# Reshaping a minibinder against a Bacillus PadR regulator

The target is a PadR family transcriptional regulator from Bacillus.

Target sequence: MDIVEEIQLLKNKDMDQLTDPAYYILLSVLEARHGYAIMQYVEEISDGEFTVGPATLYTLVKKLEKANLVALLESGDDRRKTYKATEKGESILRSEIERRSRIVEHGKHAFQLLKEKEKSEKKER

Starting minibinder: GLSVKEEVEEEYRDALEFIAGFYADKYAHERGLKLSDKEINRLAAKYFKILFAQAYEAVKRRQAQ

Modelled complex:
């Protein structure tokens, strides 16, 4: 697949609001970062579960920018393009963290109940 | 319609610049090089030329269909 086809395909496939890759990218740009630094941060904080190539990263960053969750910082120098989460992006990320935290607690509770049931059934034998 | 060059410039340039910069930084990181911003920009320009040529040929083939 050539680079033009790859960019076109990724534009059509990868935009899913609040997906794990988008979540990690938003985290990575709470402080201004350029493209490779974003990838390094995402890979490091996810313990290697999420690695993205530059075309995928570009597409996701641009979708977040279009949704006004991320902004391109232009410093007047023509160095690397750097991106930073907007106030809206930070707000959505905080809500997503809270929602994910509740989901984690629901899971922990379910497994605690299962453990207690198994313990009770073992005693009755 | 747009010429091949015009389409690459209008539709893909921003992506190609991003990707070129990514590869320049990746190259320096993997080799432990501490490059100045000017040196990184020169390297990114070299990657950009390659990427632009590739995009040009891909767009040229698509437009000829």

Every structure and effect on binding here is a computational prediction, presumably a reasonable guess, but not a measurement.

## Helix 1 and the target's tyrosines

The first mutant is H29S, made on the starting design, which is our reference until something beats it. The binder's His29 rests against target Tyr36 and hydrogen-bonds to target Gln40. The predicted hold on the target is neither tighter nor looser. Serine keeps both interactions, so the ring seems dispensable, but a tie is not carried forward.

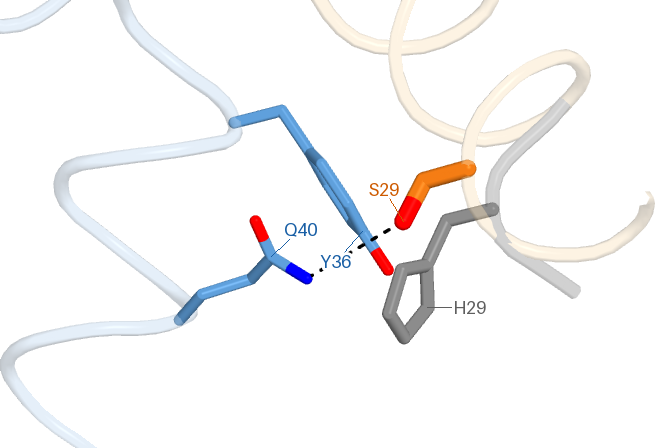
H29S beside target Tyr36 and Gln40, with the old side chain in gray, the new one in orange and target residues in blue. Each close-up shows one of several predicted models, with close polar atoms joined by dashes; the discussion ignores those that don't recur across predictions.

L16V shortens a helix 1 leucine that has no stable contact with the target. It leaves an equally good binder in the prediction. Valine finds no steady partner either, so the interface probably doesn't notice.

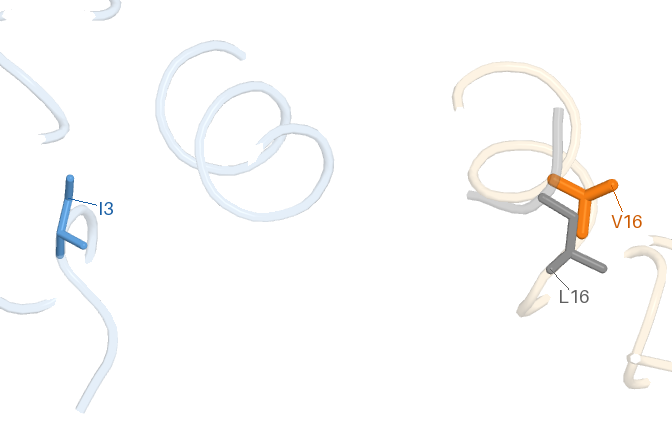
L16V, with target Ile3.

F22Y adds a hydroxyl to a ring lying against target Gly35, Tyr36, Met39, Pro54 and Leu57. Predicted affinity is maintained. Tyrosine covers the same patch, and its hydroxyl apparently fits without adding anything useful.

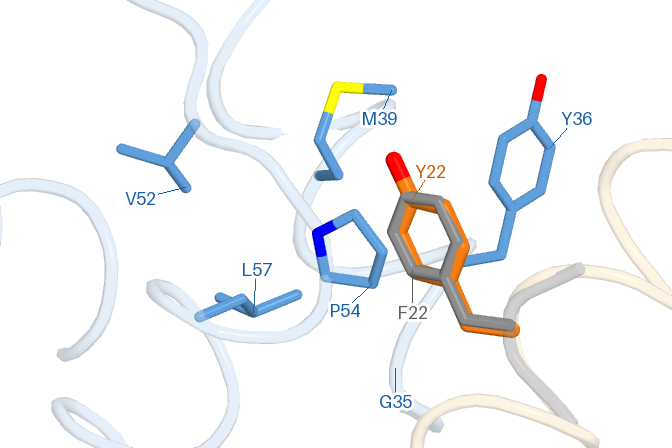
F22Y among target Gly35, Tyr36, Met39, Pro54 and Leu57.

In F18L/Y23F/A58R, the binder's Phe18 starts out among target Gly35, Leu57, Tyr58 and Tyr83, its Tyr23 leans on target Pro54, and its Ala58 has no regular partner. In a word, the prediction is worse. The mutant cannot be placed on the target with confidence. I suspect the loss of the Phe18 ring, though the swaps can't be separated.

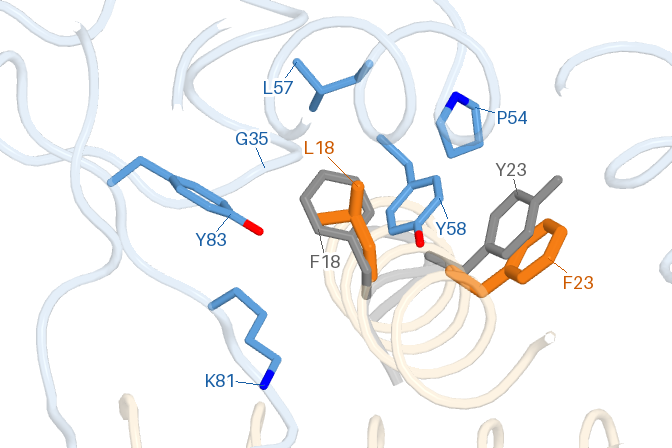
F18L and Y23F, with target Pro54, Leu57, Tyr58 and Tyr83.

F18M/D25E/N41Q replaces that ring again. It also lengthens the binder's Asp25, which hydrogen-bonds to target His34, touches Tyr36 and pairs with Arg80, and its Asn41, which grazes the target's Asp78–Arg80 loop. The predicted hold is looser, and no reliable pose emerges. Flexible methionine may be a poor substitute for a flat ring, or the longer polar side chains may overshoot their partners.

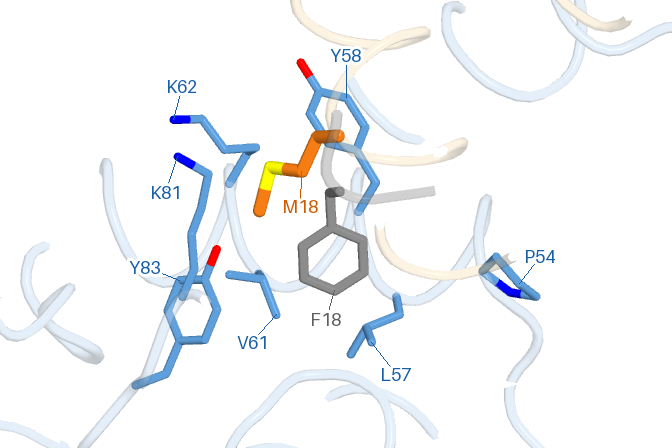
F18M among target Leu57, Tyr58, Val61, Lys81 and Tyr83.

E11Q/E17Q/K26W removes charges from the binder's Glu11, which has no steady partner, its Glu17, salt-bridged to target Lys81, and its Lys26, lying on target Tyr36. The result is expected to bind equally well. Gln17 still touches Lys81, Trp26 stays on Tyr36, and the binder's His29 gains a hydrogen bond to that tyrosine. The salt bridge is probably either worth little or compensated.

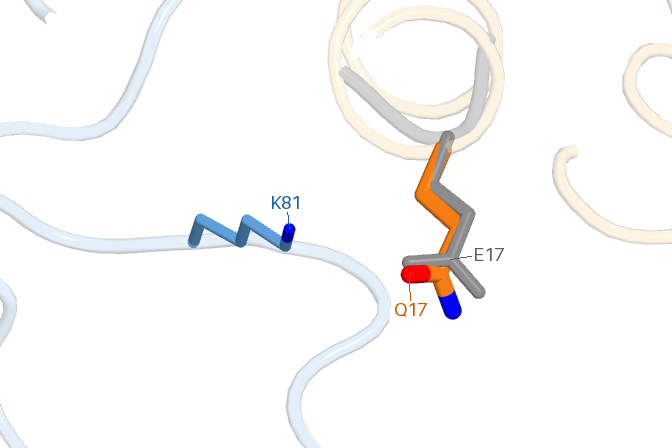
E17Q beside target Lys81.

## Target Tyr58 and the arginine loop

A15E/G21P/F48E changes the binder's Ala15, which touches target Tyr58, along with its Gly21 and Phe48, neither in steady contact. The predicted affinity improves, and this mutant becomes the reference.

Glu15 stays on Tyr58, while Pro21 now meets target Arg79 and Arg80, and Glu48 forms a salt bridge with Arg79. The binder's Asn41 also gains a hydrogen bond to the Arg79 backbone. In exchange, its Glu17 loses the bridge to target Lys81, its Phe18 leaves target Gly35, and its Asp25 no longer rests on target His34. Holding the arginine loop from both helices plausibly outweighs those losses.

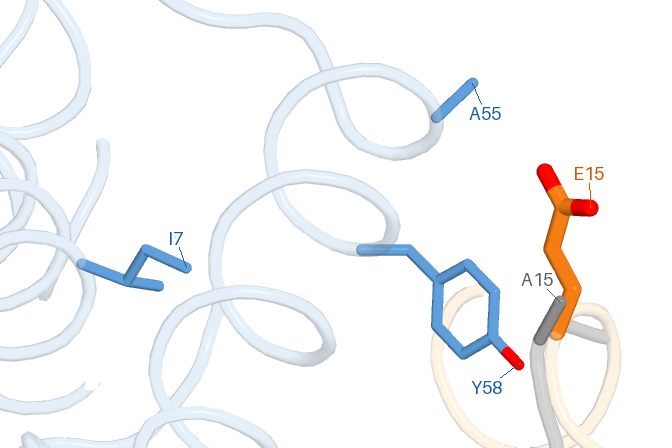
A15E, with target Ile7, Ala55 and Tyr58.

E15A/E48F/Q54E reverts the glutamates facing target Tyr58 and Arg79, and changes the binder's unengaged Gln54. My word for the predicted effect is neutral. Ala15 still touches Tyr58, Phe48 only brushes Arg79, and Glu54 skims target Ile3. That points to the retained Pro21 as the source of the earlier gain, unless Q54E is compensating. The reference keeps Glu15 and Glu48.

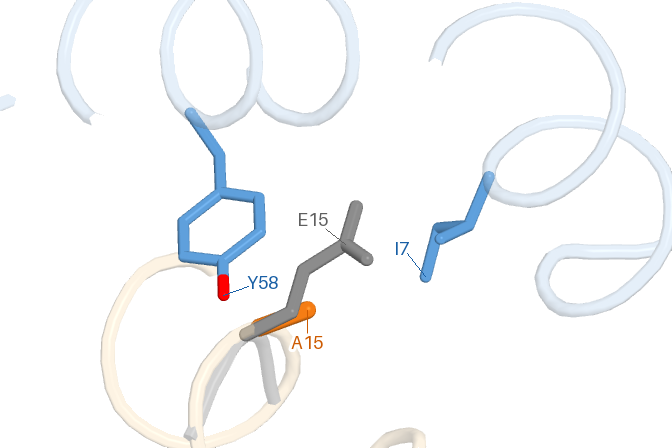
E15A near target Ile7 and Tyr58, with the old binder laid onto the new pose.

D14E extends an aspartate that lies against target Tyr58, hydrogen-bonds to it, and pairs with target Lys62 and Lys81. The modelled hold is about the same. Glutamate keeps everything but the Lys81 bridge, which therefore looks expendable.

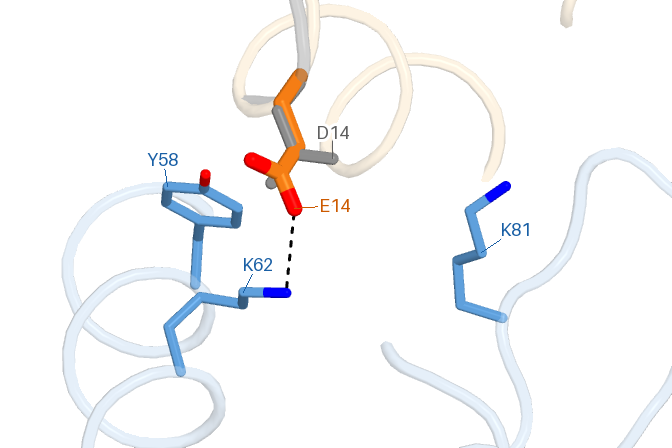
D14E, with target Tyr58, Lys62 and Lys81.

E48P replaces the helix 2 glutamate paired with target Arg79. It leaves a far weaker binder in the prediction, with no trustworthy placement. Phenylalanine was tolerated here without that bridge, so the backbone is the likelier problem: proline lacks the amide hydrogen a helix needs and may kink helix 2. The binder accommodates Pro21 in helix 1, so the cost seems to depend on the site.

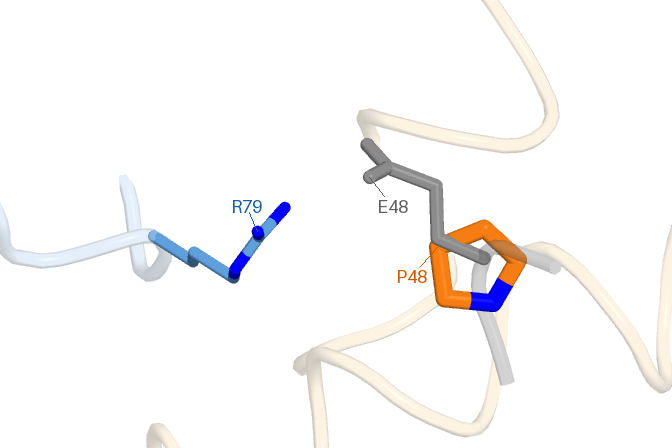
E48P beside target Arg79.

## The surface around target Pro54 and Tyr36

I19L moves the branch point of a side chain touching target Pro54 and Ala55. Computed affinity improves, and Leu19 joins the reference. Leucine touches only Pro54, so the contacts don't explain the gain. It generally suits a helix better than β-branched isoleucine, and may steady helix 1.

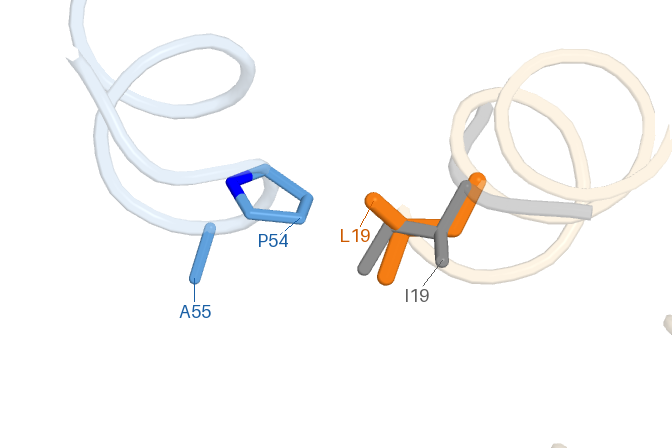
I19L, with target Pro54 and Ala55.

E17R/D25F/H29A alters the binder's Glu17, now only grazing target Arg79 and Lys81; its Asp25, on target Tyr36 and paired with Arg80; and its His29, on target Tyr36 and Gln40. Summed up, the prediction is far worse, with no dependable pose. Phenylalanine cannot keep the Arg80 bridge, and Arg17 brings positive charge toward an already basic loop; either could be responsible.

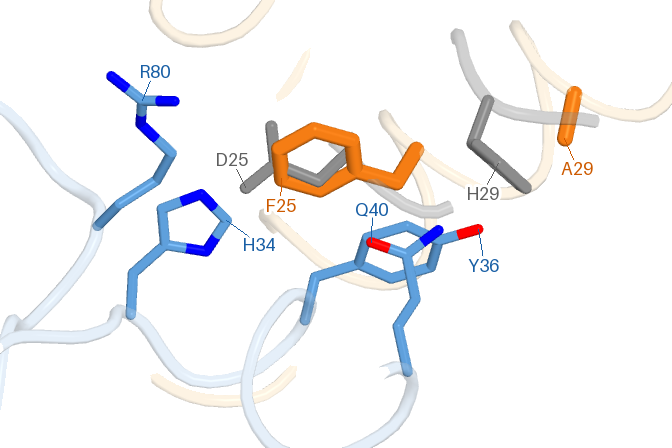
D25F and H29A, with target His34, Tyr36, Gln40 and Arg80.

F22I/H29D/D37N changes the binder's Phe22, spread over target Gly35, Tyr36, Met39, Pro54 and Leu57, and its His29, beside target Tyr36 and Gln40. It also neutralizes the binder's Asp37, which pairs with target Arg80 but sits close to the like charge of target Asp78. The predicted hold is tighter, and all three swaps enter the reference.

Ile22 touches just Gly35 and Pro54, Asp29 rests on and hydrogen-bonds to Tyr36, and Asn37 hydrogen-bonds to Arg80. The binder's Phe18 now reaches target Val61 and Lys81, while its Asp14 loses the Lys81 bridge. Less repulsion from Asp78 and a better-seated Phe18 are both plausible reasons, but no single swap can take the credit.

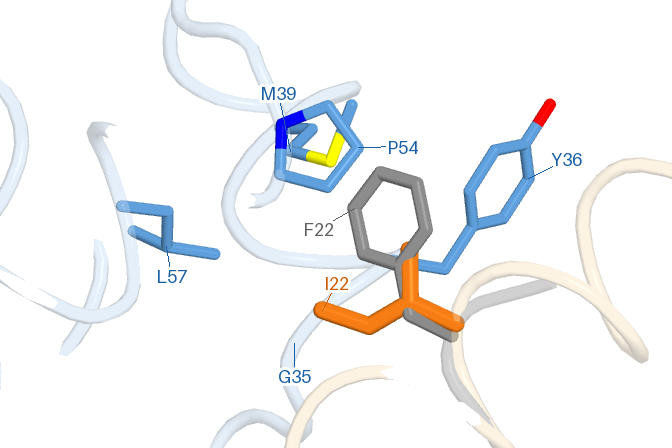
F22I among target Gly35, Tyr36, Met39, Pro54 and Leu57.

## Both helices against target Arg79 and Arg80

E15A/P21Y/N41D involves the binder's Glu15 on target Tyr58, its Pro21 on target Arg79 and Arg80, and its Asn41, which hydrogen-bonds to the backbone of target Asp77 and Arg79. It leaves a binder predicted to be far weaker. Ala15 and Tyr21 keep their neighbors, but Asp41 loses the backbone bonds and hardly reaches Arg79.

The binder's Asn37 also lets go of Arg80, and its Phe18 withdraws from target Val61 and Lys81. Its Ile22 gains target Tyr36 and Met39, and its Asp25 bonds to target His34, apparently without making up the difference. I read this as a disturbed fit along the loop.

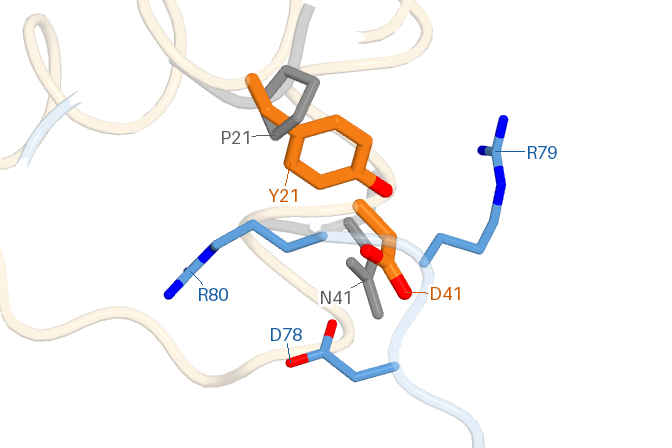
N41D and P21Y near target Asp78, Arg79 and Arg80, with the old binder laid onto the new pose.

D25N/I40V/E48D changes the binder's Asp25 and Glu48, salt-bridged to target Arg80 and Arg79 respectively, and its Ile40, which lies against Arg80. Predicted affinity falls sharply. Asn25 keeps only target Tyr36, which the binder's Ile22 now also touches, and the shorter Val40 and Asp48 scarcely reach their arginines. Since the Glu48 bridge seemed dispensable earlier, I suspect the weakened grip on Arg80.

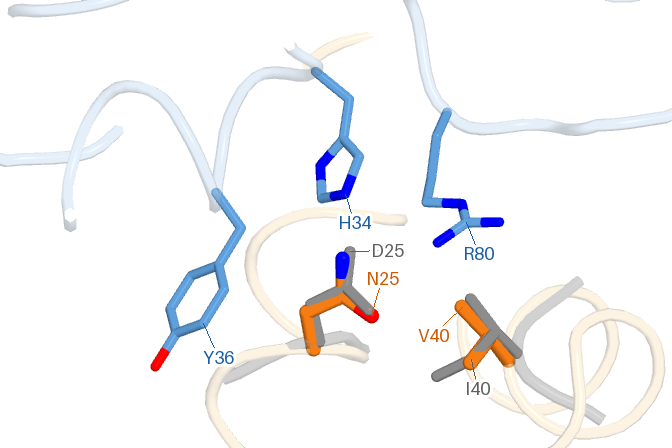
D25N and I40V, with target His34, Tyr36 and Arg80.

## The target-facing side of helix 1

F18L/Y23N/D29E replaces the binder's Phe18, nestled among target Leu57, Tyr58, Val61, Lys81 and Tyr83, its Tyr23 on target Pro54, and its Asp29, bonded to target Tyr36. The prediction, in short, is far worse. No convincing pose is found, as with the earlier mutants lacking Phe18. That suggests the ring is an anchor, although it is never swapped alone.

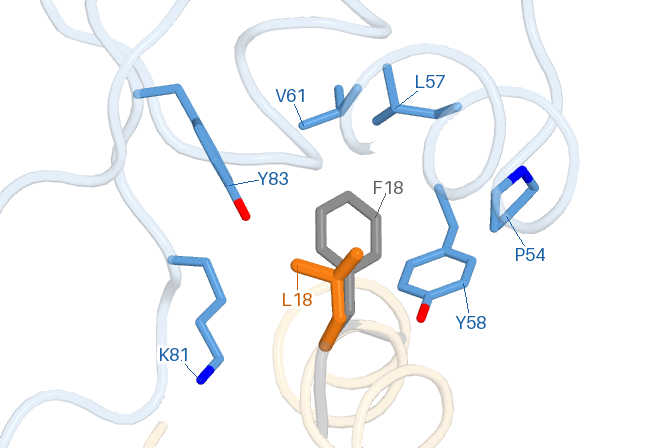
F18L among target Leu57, Tyr58, Val61, Lys81 and Tyr83, with the mutant laid onto the reference's pose.

K26R/D29K/A45G changes the binder's Lys26 and Asp29, both on target Tyr36, and its Ala45, which just brushes target Arg79. The modelled hold is much looser. Arg26 and Lys29 still lie on Tyr36, and the binder's Ile22 picks up target Met39, but the hydrogen bond from position 29 is gone. That loss, extra positive charge facing a basic site, and a helix-loosening glycine could each contribute.

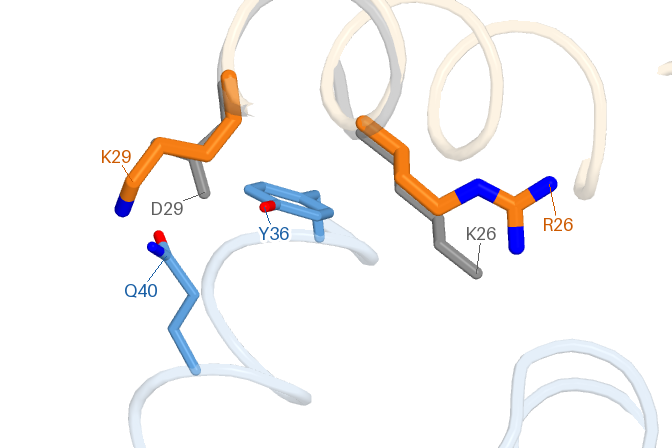
D29K and K26R, with target Tyr36 and Gln40.

## The backbone of the target loop

L19Y/P21D/N41T swaps the binder's Leu19 on target Pro54, its Pro21 on the loop arginines, and its Asn41 on the loop backbone. It is expected to bind far more weakly. Tyr19 adds target Ala55 and Asp21 bridges to target Arg79, but Thr41 merely touches that arginine.

The binder's Phe18 loses target Val61 and Lys81, and its Tyr23 leaves Pro54, while its Asp14 regains Lys81 and its Ile22 reaches target Tyr36 and Met39. New salt bridges seem a poor trade for the lost backbone bonds and aromatic packing.

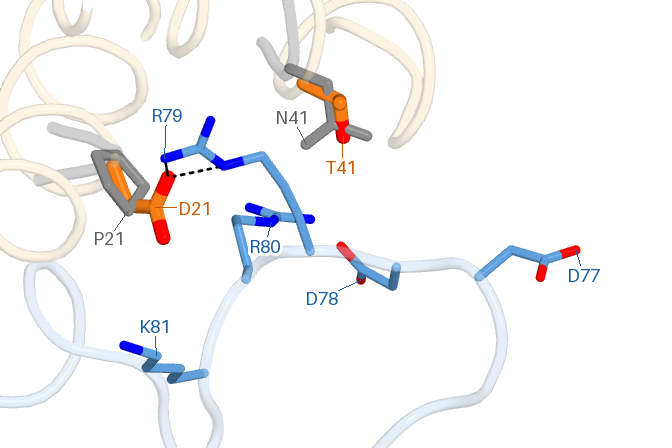
N41T and P21D beside the target loop from Asp77 to Lys81.

E15A/N37D/N41D trims the binder's Glu15 on target Tyr58 and puts charges on its Asn37 and Asn41, bonded respectively to target Arg80 and the loop backbone. Predicted affinity worsens. Ala15 stays on Tyr58, while Asp37 bridges to Arg80 and Asp41 to target Arg79.

Asp41 keeps a bond to the Arg79 backbone, but loses the one to target Asp77 and sits near target Asp78. The binder's Ile40 also comes off Arg80. Repulsion from Asp78 and the loss of asparagine's hydrogen-bond donor probably outweigh the new bridges.

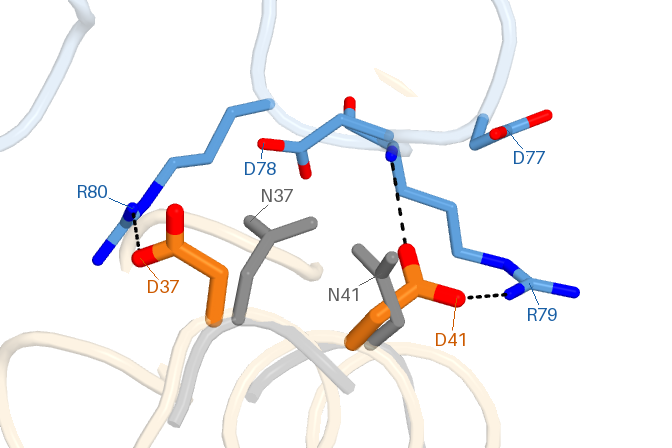
N41D and N37D, with target Asp77, Asp78, Arg79 and Arg80.

## The whole interface

The best design carries A15E/I19L/G21P/F22I/H29D/D37N/F48E. It is predicted to bind far better than the start, and its interface is modelled with confidence.

Final sequence: GLSVKEEVEEEYRDELEFLAPIYADKYADERGLKLSNKEINRLAAKYEKILFAQAYEAVKRRQAQ

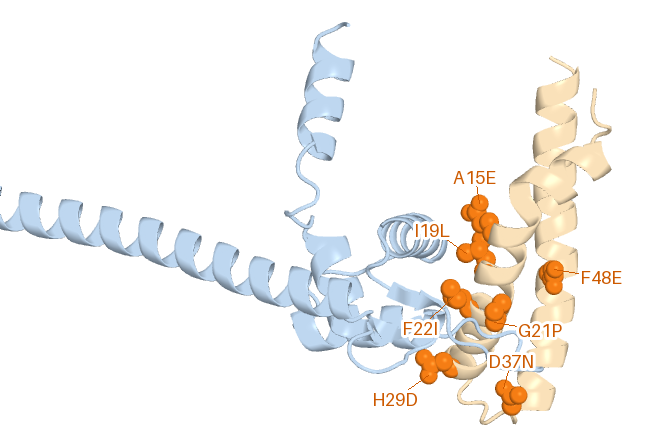
The final complex, with the target in pale blue, the binder in pale orange and side chains that differ from the start as orange spheres.

On the binder's helix 1, the predictions favor a phenylalanine at 18, seated among target Leu57, Tyr58, Val61 and Tyr83. Target Pro54 is covered by leucine at 19, preferred over isoleucine, together with a hydrophobic side chain at 22 and tyrosine at 23. Either acid works at 14 against target Tyr58 and Lys62, and a compact hydrogen-bonding residue suits 29 beside target Tyr36.

At the target's arginine loop, they favor a close fit from both helices: proline at 21, aspartate at 25 and isoleucine at 40 against Arg80, and neutral asparagines at 37 and 41, which can hydrogen-bond without repelling target Asp78. The salt bridge from binder position 48 appears optional.

The predictions argue against removing the Phe18 ring, losing the charge at 25, giving up Asn41's backbone bonds, adding positive charge at 17 or 29, and putting proline or glycine into the middle of helix 2. Most of these preferences are inferred from combined swaps, but together they suggest that this target rewards snug packing and well-placed hydrogen bonds more than extra salt bridges.